Designing a Three-Helix Binder Against an Aromatic, Lysine-Rich Surface

The most distinctive residue of this site is a phenylalanine that shares a short stretch of the target with three tryptophans, a tyrosine and a proline, while several lysines lie close by. A binder must therefore satisfy two needs at once: nonpolar surface for the rings, and negative charge for the lysines. The target is a polyketide cyclase from Bacteroidales. Every structure here is a computed model, and every verdict on binding is a prediction drawn from the modelled interface, not a measurement.

Target sequence: MDKQIKSTICATLNCNIQTVWKVVTSLNDYSWRSDIVSISFSDKRHFTERNSDDIITHFIVRVFEPYSQYSFDLDNKNLYGTWTGYFKQVDTKTEIKFIEMISVKKWWLYPFAKWYLKKQQKQYVSDLQRKCERYE

Starting binder, 70 residues: VPSSSEISPAAIRLIYALIARFLRRNNNNDGDGDDDEEEEREIIEEFVDALRNHPDFTADDLDEMIQFLQ

Predicted starting complex, target first:
């Protein structure tokens, strides 16, 4: 059984859930992301991201429940696993919980992947918070 | 069959130096030095633990690791 890394981040965003959902699920507007260079897609269920180190990650959407749950499988040369996002409207704000369950393709990548996922989640949520502030 | 006990102390020192350099290179835009030092220690400790739990550590593993960290 491959050793898995679970990384979870929770936040409250100063945007309504319709706006947060649109921002997170958009494949056309990724300018708010500081961690990727581009997104390519044939449809909403199959897309790829390219980062600044030219690593291509492939995604297959598994759950698309508007304003509630968004989930996909991910795979690149170093790692594979799942990303799951839960969304909940609370008054005028949105609570989010993002969970990654990741396995590494080489055993020695494990500590680097643990560190990377924590940093990547923090950056993603920071970018999302900044984007939400622009919709005030 | 050769074991990981044949890895030289110089190779081990090189790996630790490469890890530290890699983390600083990939972390230098967040501006929080205290968190960076703690994270570096955590990764080094996890790396040492992973080596202890791996039944074999090959020269290919070492080469791949060095290439990744450069």
């Amino acid at each position: 059984m491959d050793k898995q890394i679970k990384s979870t981040i929770c936040a409250t965003l100063n945007c309504n859930i319709q706006t947060v959902w649109k921002v997170v699920t958009s494949l056309n507007d990724y300018s708010w992301r500081s961690d990727i260079v581009s997104i390519s897609f044939s449809d909403k269920r199959h897309f790829t991201e390219r980062n600044s180190d030219d690593i291509i990650t492939h995604f297959i959407v598994r759950v698309f429940e508007p304003y509630s749950q968004y989930s996909f499988d991910l795979d690149n040369k170093n790692l594979y696993g799942t990303w799951t996002g839960y969304f909940k409207q609370v008054d005028t704000k949105t609570e989010i919980k993002f969970i990654e369950m990741i396995s590494v393709k080489k055993w020695w990548l494990y500590p680097f992947a643990k560190w990377y996922l924590k940093k990547q989640q923090k950056q993603y949520v920071s970018d999302l918070q900044r984007k939400c502030e622009r919709y005030e | 069959v050769p074991s990981s006990s044949e890895i030289s102390p110089a190779a081990i020192r090189l790996i630790y130096a490469l890890i530290a350099r890699f983390l600083r290179r990939n972390n230098n835009n967040d501006g929080d030095g205290d968190d960076d030092e703690e994270e570096e220690r955590e990764i080094i400790e996890e790396f040492v633990d992973a080596l202890r739990n791996h039944p074999d550590f090959t020269a290919d593993d070492l080469d791949e690791m060095i290439q990744f960290l450069q």

The phenylalanine is the target's Phe112, and the tryptophans are Trp107, Trp108 and Trp115. In the starting model, the binder's Ile19 and Phe22 on helix 1 and Phe68 and Leu69 on helix 3 all met Phe112. Leu23 and Asn26 lay against Trp115, and Ile43 on helix 2 touched Pro111 and Trp115. Ala50, Leu51, His54 and Phe57 gathered around Trp107. At the edges, binder acids faced target lysines: Glu39 paired with Lys118 and Lys119, Glu46 with Lys114, and Glu64 with Lys106. Each variant below was one or two changes made to the best design so far.

The first variant, Phe22Leu, left the binder a weaker binder, by prediction, and the starting design stood. Phe22, on helix 1, had rested its ring on the target's Phe112. The model gave no reliable placement for the leucine, so its new contacts cannot be described. Leucine is nonpolar too, but it is smaller and has no ring, and the likely cost was the loss of aromatic surface facing Phe112.

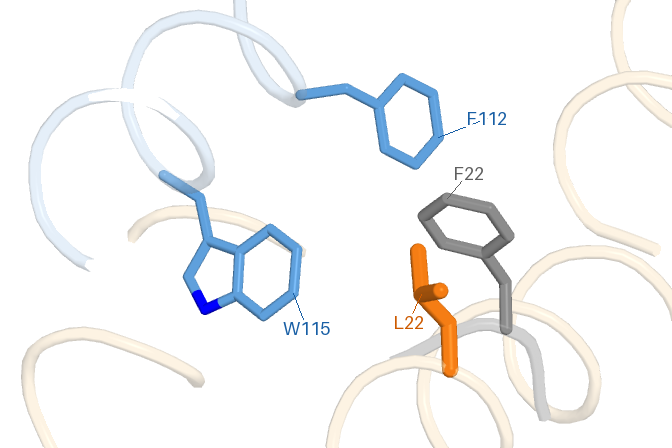
Phe22Leu in close-up, with the old side chain in gray, the new one in orange, and the target's Phe112 and Trp115 in blue. The close-ups each come from a single predicted structure, whose polar contacts are dashed; the text goes by what most predictions agree on, which may be fewer bonds.

The next variant paired Leu23Gln on helix 1 with Leu69Asp on helix 3. It seems that Leu23Gln/Leu69Asp, when placed in the best design so far, was unfavorable to predicted binding, and neither change was kept. Leu23 had covered the target's Trp115, and Leu69 had covered Phe112. Neither replacement was placed with confidence. Both changes put a polar or charged group where a nonpolar one had met a ring, which probably hurt, but the pair does not show which change cost more.

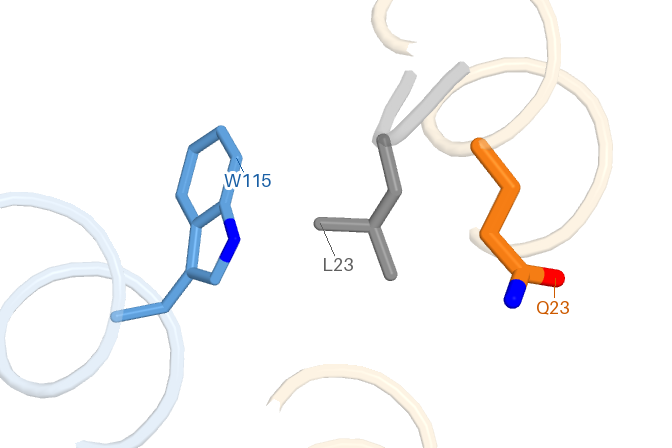
Leu23Gln, with the variant laid onto the earlier design's pose, beside the target's Trp115.

Position 22 was then changed again, in Phe22Trp/Leu51Val. Applied to the best design so far, the pair favored binding in the prediction, and both changes were carried forward. Phe22 had touched only Phe112; Trp22 reached both Phe112 and Trp115. On helix 2, Val51 kept the contact with Trp107 that Leu51 had made. Some contacts elsewhere disappeared, including Glu39's salt bridge with Lys118 and the contacts of Ile43 and Phe47 with Pro111. The larger aromatic surface of tryptophan may explain the gain, though the valine could have contributed.

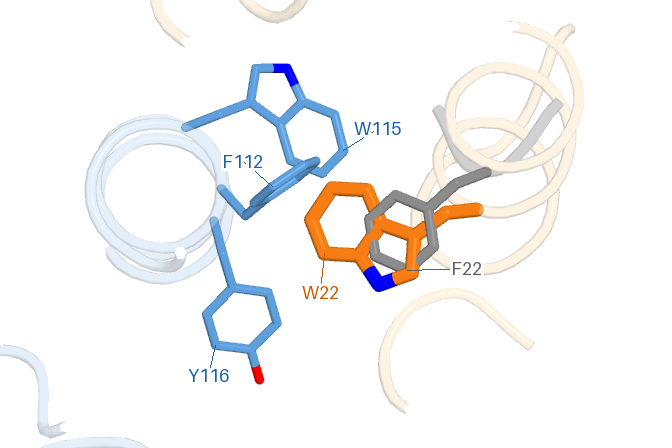
Phe22Trp beside the target's Phe112, Trp115 and Tyr116.

The following variant was Val51Pro/Phe68Tyr. Benchmarked against the best design so far, it ranked far lower for predicted binding, and it was dropped. Val51 had touched Trp107 from helix 2, and Phe68, on helix 3, had spanned Trp108, Leu109 and Phe112. Neither new side chain was placed reliably. Proline commonly disrupts a helix when put within one, and that is a plausible source of the damage. The tyrosine's hydroxyl could also have mattered; this pair cannot separate the two.

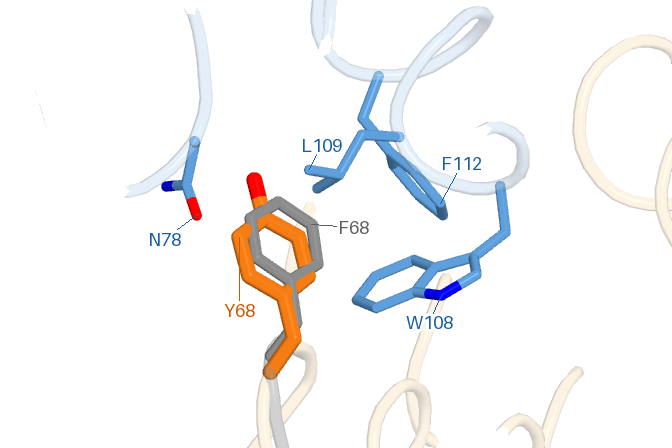
Phe68Tyr beside the target's Asn78, Trp108, Leu109 and Phe112.

Ile43Val, a single change on helix 2, left the binder a stronger binder, by prediction, and became part of the best design so far. By this stage Ile43 was touching Phe112 and Trp115, and Val43 touched the same two residues. Valine is the smaller of the two but is still nonpolar and branched. The contacts do not explain why it did better. They show only that the shorter side chain was enough to keep both rings covered.

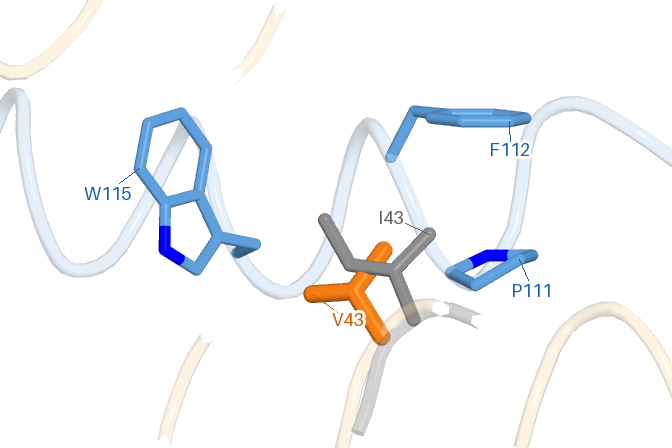
Ile43Val beside the target's Pro111, Phe112 and Trp115.

The next variant was Asn26Glu, near the end of helix 1. It seems that this change, when placed in the best design so far, was unfavorable to predicted binding, so asparagine stayed. Asn26 had lain against Trp115, and Glu26 did so as well. The glutamate, however, also brought its negative charge close to the target's Asp53, which is negative too. Repulsion between them is a reasonable explanation. A new contact between the binder's Asp61 and Trp107 did not make up for it. Acids suit this target beside its lysines, not everywhere.

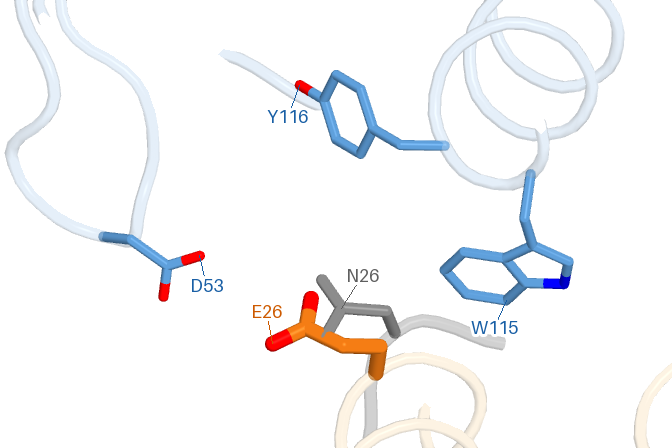
Asn26Glu beside the target's Asp53, Trp115 and Tyr116.

Two neighbors on helix 3 were then shortened together, in Met65Val/Phe68Val. Applied to the best design so far, the pair disfavored binding in the prediction, and neither change was kept. Val65 still touched Trp108, as Met65 had. Val68 also held on to Trp108 but lost the contacts Phe68 had made with Leu109 and Phe112. New contacts from Val43 to Pro111 and from Glu64 to Lys106 did not rescue the variant. The smaller nonpolar surface at position 68 probably mattered, though a share of the loss may belong to position 65.

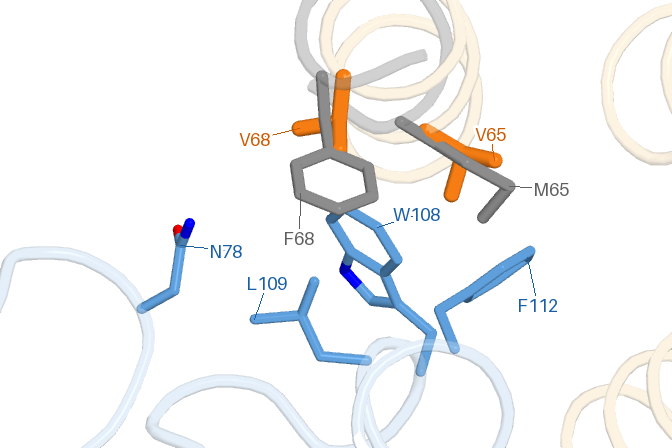
Phe68Val and Met65Val beside the target's Asn78, Trp108, Leu109 and Phe112.

Phe68His tested position 68 alone. Benchmarked against the best design so far, it ranked far lower for predicted binding, and phenylalanine remained. Phe68 had been touching Trp108, Leu109 and Phe112, while the histidine had no dependable placement in the model. Histidine keeps an aromatic ring, but a smaller and more polar one. Since nothing else was changed, the loss belongs to this substitution, and the added polarity is its likeliest cause.

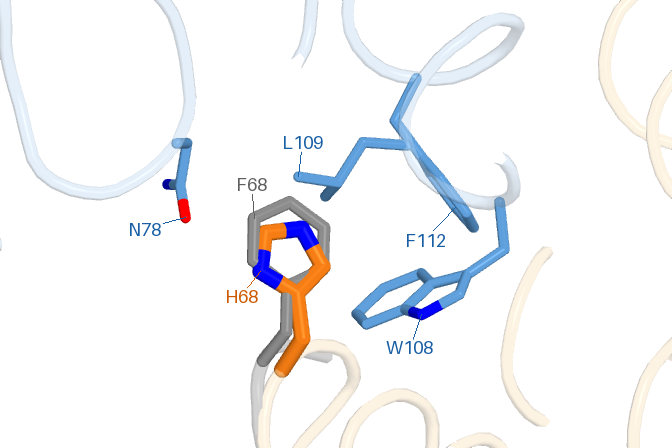
Phe68His beside the target's Asn78, Trp108, Leu109 and Phe112.

Glu39Lys, on helix 2, left the binder a far weaker binder, by prediction, and was not carried forward. Glu39 had formed a salt bridge with the target's Lys119. Lys39 lost it and made only a marginal contact with Trp115, and Ala50 lost its contact with Trp107 as well. The change turned an attraction between opposite charges into a likely repulsion between two positive ones. That accounts well for a large loss.

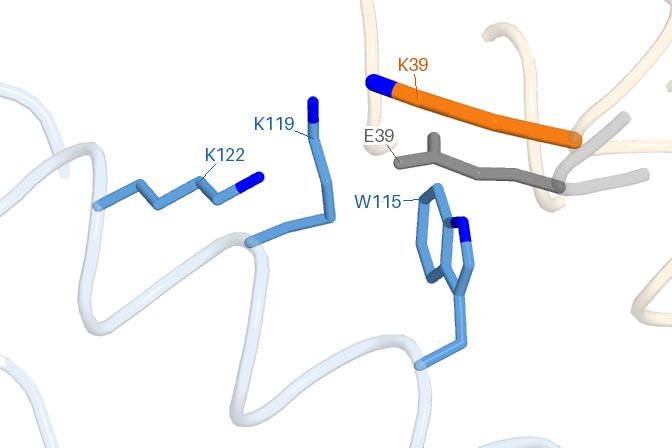
Glu39Lys beside the target's Trp115, Lys119 and Lys122.

Two loop residues changed next, in Asn28Met/His54Gln. It seems that the pair, when placed in the best design so far, was favorable to predicted binding, and both changes were carried forward. Asn28 had made no lasting contact with the target, whereas Met28 touched Asp35 and Gln123. Gln54 kept the contact with Trp107 that His54 had made. The longer methionine put an idle position to use, which may be the source of the gain, but the contribution of glutamine was not isolated.

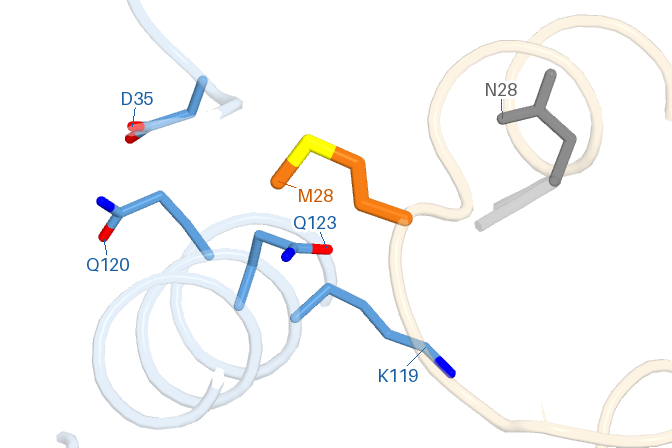
Asn28Met beside the target's Asp35, Lys119, Gln120 and Gln123, with the old binder laid onto the new pose.

Position 28 was revisited in Met28Ser/Glu64Asp. Applied to the best design so far, the pair disfavored binding in the prediction, and both changes were set aside. Ser28 lost Met28's contacts with Asp35 and Gln123. On helix 3, Asp64 kept both the salt bridge with Lys106 and the contact with Trp108 that Glu64 had made. The visible loss was therefore at position 28, where serine is probably too short. Even so, a cost from the shorter acid cannot be excluded.

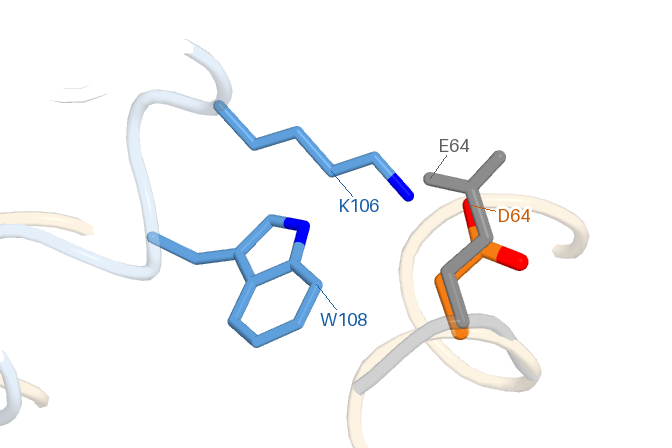
Glu64Asp beside the target's Lys106 and Trp108.

The next variant was Asp61Phe, at the start of the helix 3 contacts. Benchmarked against the best design so far, it ranked lower for predicted binding, and aspartate was retained. Asp61 had touched Trp107; Phe61 touched both Trp107 and Trp108, and Met28 gained contacts with Tyr116 and Lys119. Against this, the binder's Phe57 lost its contact with Trp107. The new ring may have displaced one already in use, but the contacts do not fully explain the result.

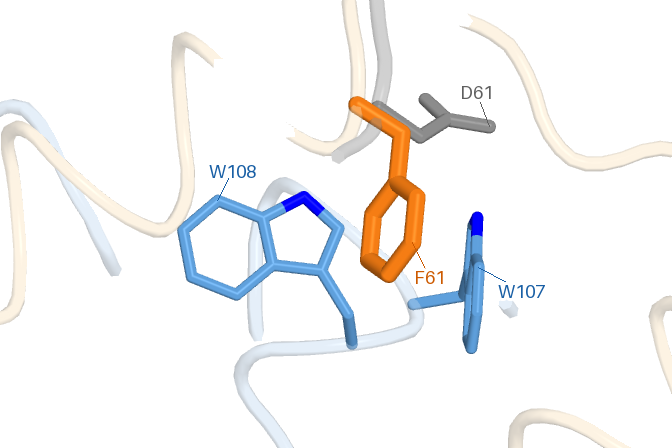
Asp61Phe beside the target's Trp107 and Trp108.

Asn27Thr/Ala50Leu left the binder a weaker binder, by prediction, and neither change was kept. In the loop after helix 1, Asn27 had lain against Trp115, while Thr27 made only slight contact with it. On helix 2, Ala50 had touched Trp107, and Leu50 extended to Trp108 and Pro111 as well. Glu46 and Phe47 also gained contacts, with Tyr110 and Pro111. The weakened contact at position 27 is one possible cause, but the result remains largely unexplained. More contacts did not mean a better prediction.

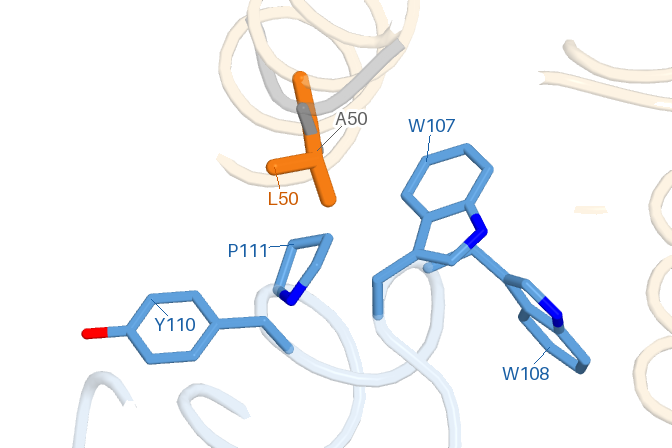
Ala50Leu beside the target's Trp107, Trp108, Tyr110 and Pro111.

Ala50Gly/Phe68Tyr followed. It seems that this pair, when placed in the best design so far, was strongly unfavorable to predicted binding, and it was rejected. Gly50 nearly lost the contact that Ala50 had made with Trp107. Tyr68 kept all of Phe68's contacts, with Trp108, Leu109 and Phe112, and Met28 gained contacts with Tyr116 and Lys119. Glycine tends to loosen a helix, and tyrosine adds a polar group among nonpolar neighbors. Either could have done the harm.

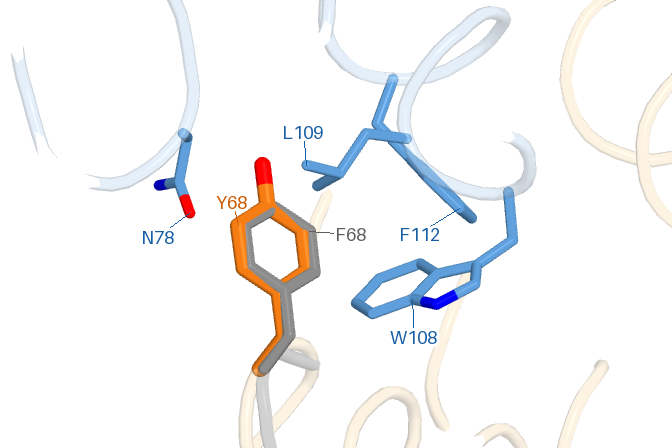
Phe68Tyr, in the variant with Ala50Gly, beside the target's Asn78, Trp108, Leu109 and Phe112.

Attention then moved to helix 1, with Ile19Leu. Applied to the best design so far, it strongly disfavored binding in the prediction, and isoleucine stayed. Leu19 still touched Phe112, as Ile19 had. Elsewhere, Phe47 gained a contact with Pro111, and Asp61 gained a hydrogen bond to Trp107. Leucine and isoleucine are equally greasy and differ only in where they branch, so shape may be at issue, but nothing in the contacts accounts for so large a loss.

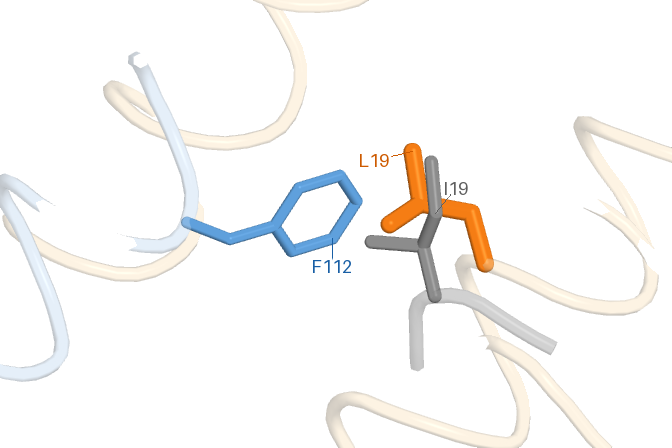
Ile19Leu beside the target's Phe112.

The same position was then cut back, in Ile19Ala. Benchmarked against the best design so far, it ranked higher for predicted binding, and the change was kept. Ala19 still touched Phe112. Asp36 gained a salt bridge with Lys119, and Phe47 gained a contact with Trp108, while Ala50 lost Trp107 and Phe68 lost Phe112. A small side chain may have let the helices settle differently, with the new salt bridge as one benefit.

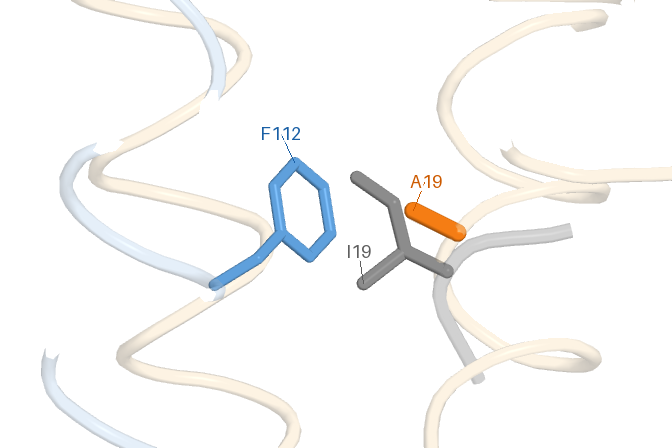
Ile19Ala beside the target's Phe112.

That last variant was the best overall, and it was predicted to be a far better binder than the starting design. It carries Ile19Ala, Phe22Trp, Asn28Met, Ile43Val, Leu51Val and His54Gln.

Final binder: VPSSSEISPAAIRLIYALAARWLRRNNMNDGDGDDDEEEEREVIEEFVDAVRNQPDFTADDLDEMIQFLQ

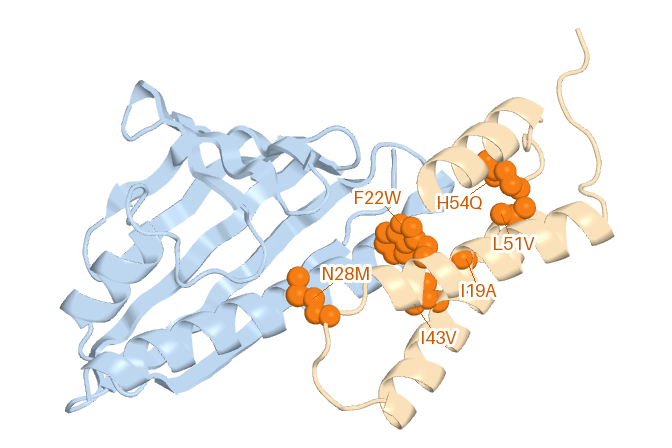
The whole final complex, with the target in pale blue, the binder in pale orange, and the side chains that differ from the start as orange spheres.

What does this target want from a binder? The predictions favor nonpolar side chains over its rings, with size suited to each position: a broad aromatic at 22, where tryptophan did best, and phenylalanine at 68, where histidine alone was costly and tyrosine failed only in company with other changes. They favor small residues at 19 and 43, alanine and valine. Leucines at 23 and 69 are best left nonpolar, though they were tested only together. Methionine at 28 looks useful, with the same reservation. Around the lysines, the predictions favor acids, most clearly Glu39 facing Lys119; Glu46 and Glu64 also pair with lysines in the final model. What to avoid is a positive charge at 39, a negative one at 26 near Asp53, and, more tentatively, proline or glycine within helix 2. Adding contacts is not a goal in itself: phenylalanine at 61 gained one tryptophan, yet the variant was predicted to bind less well.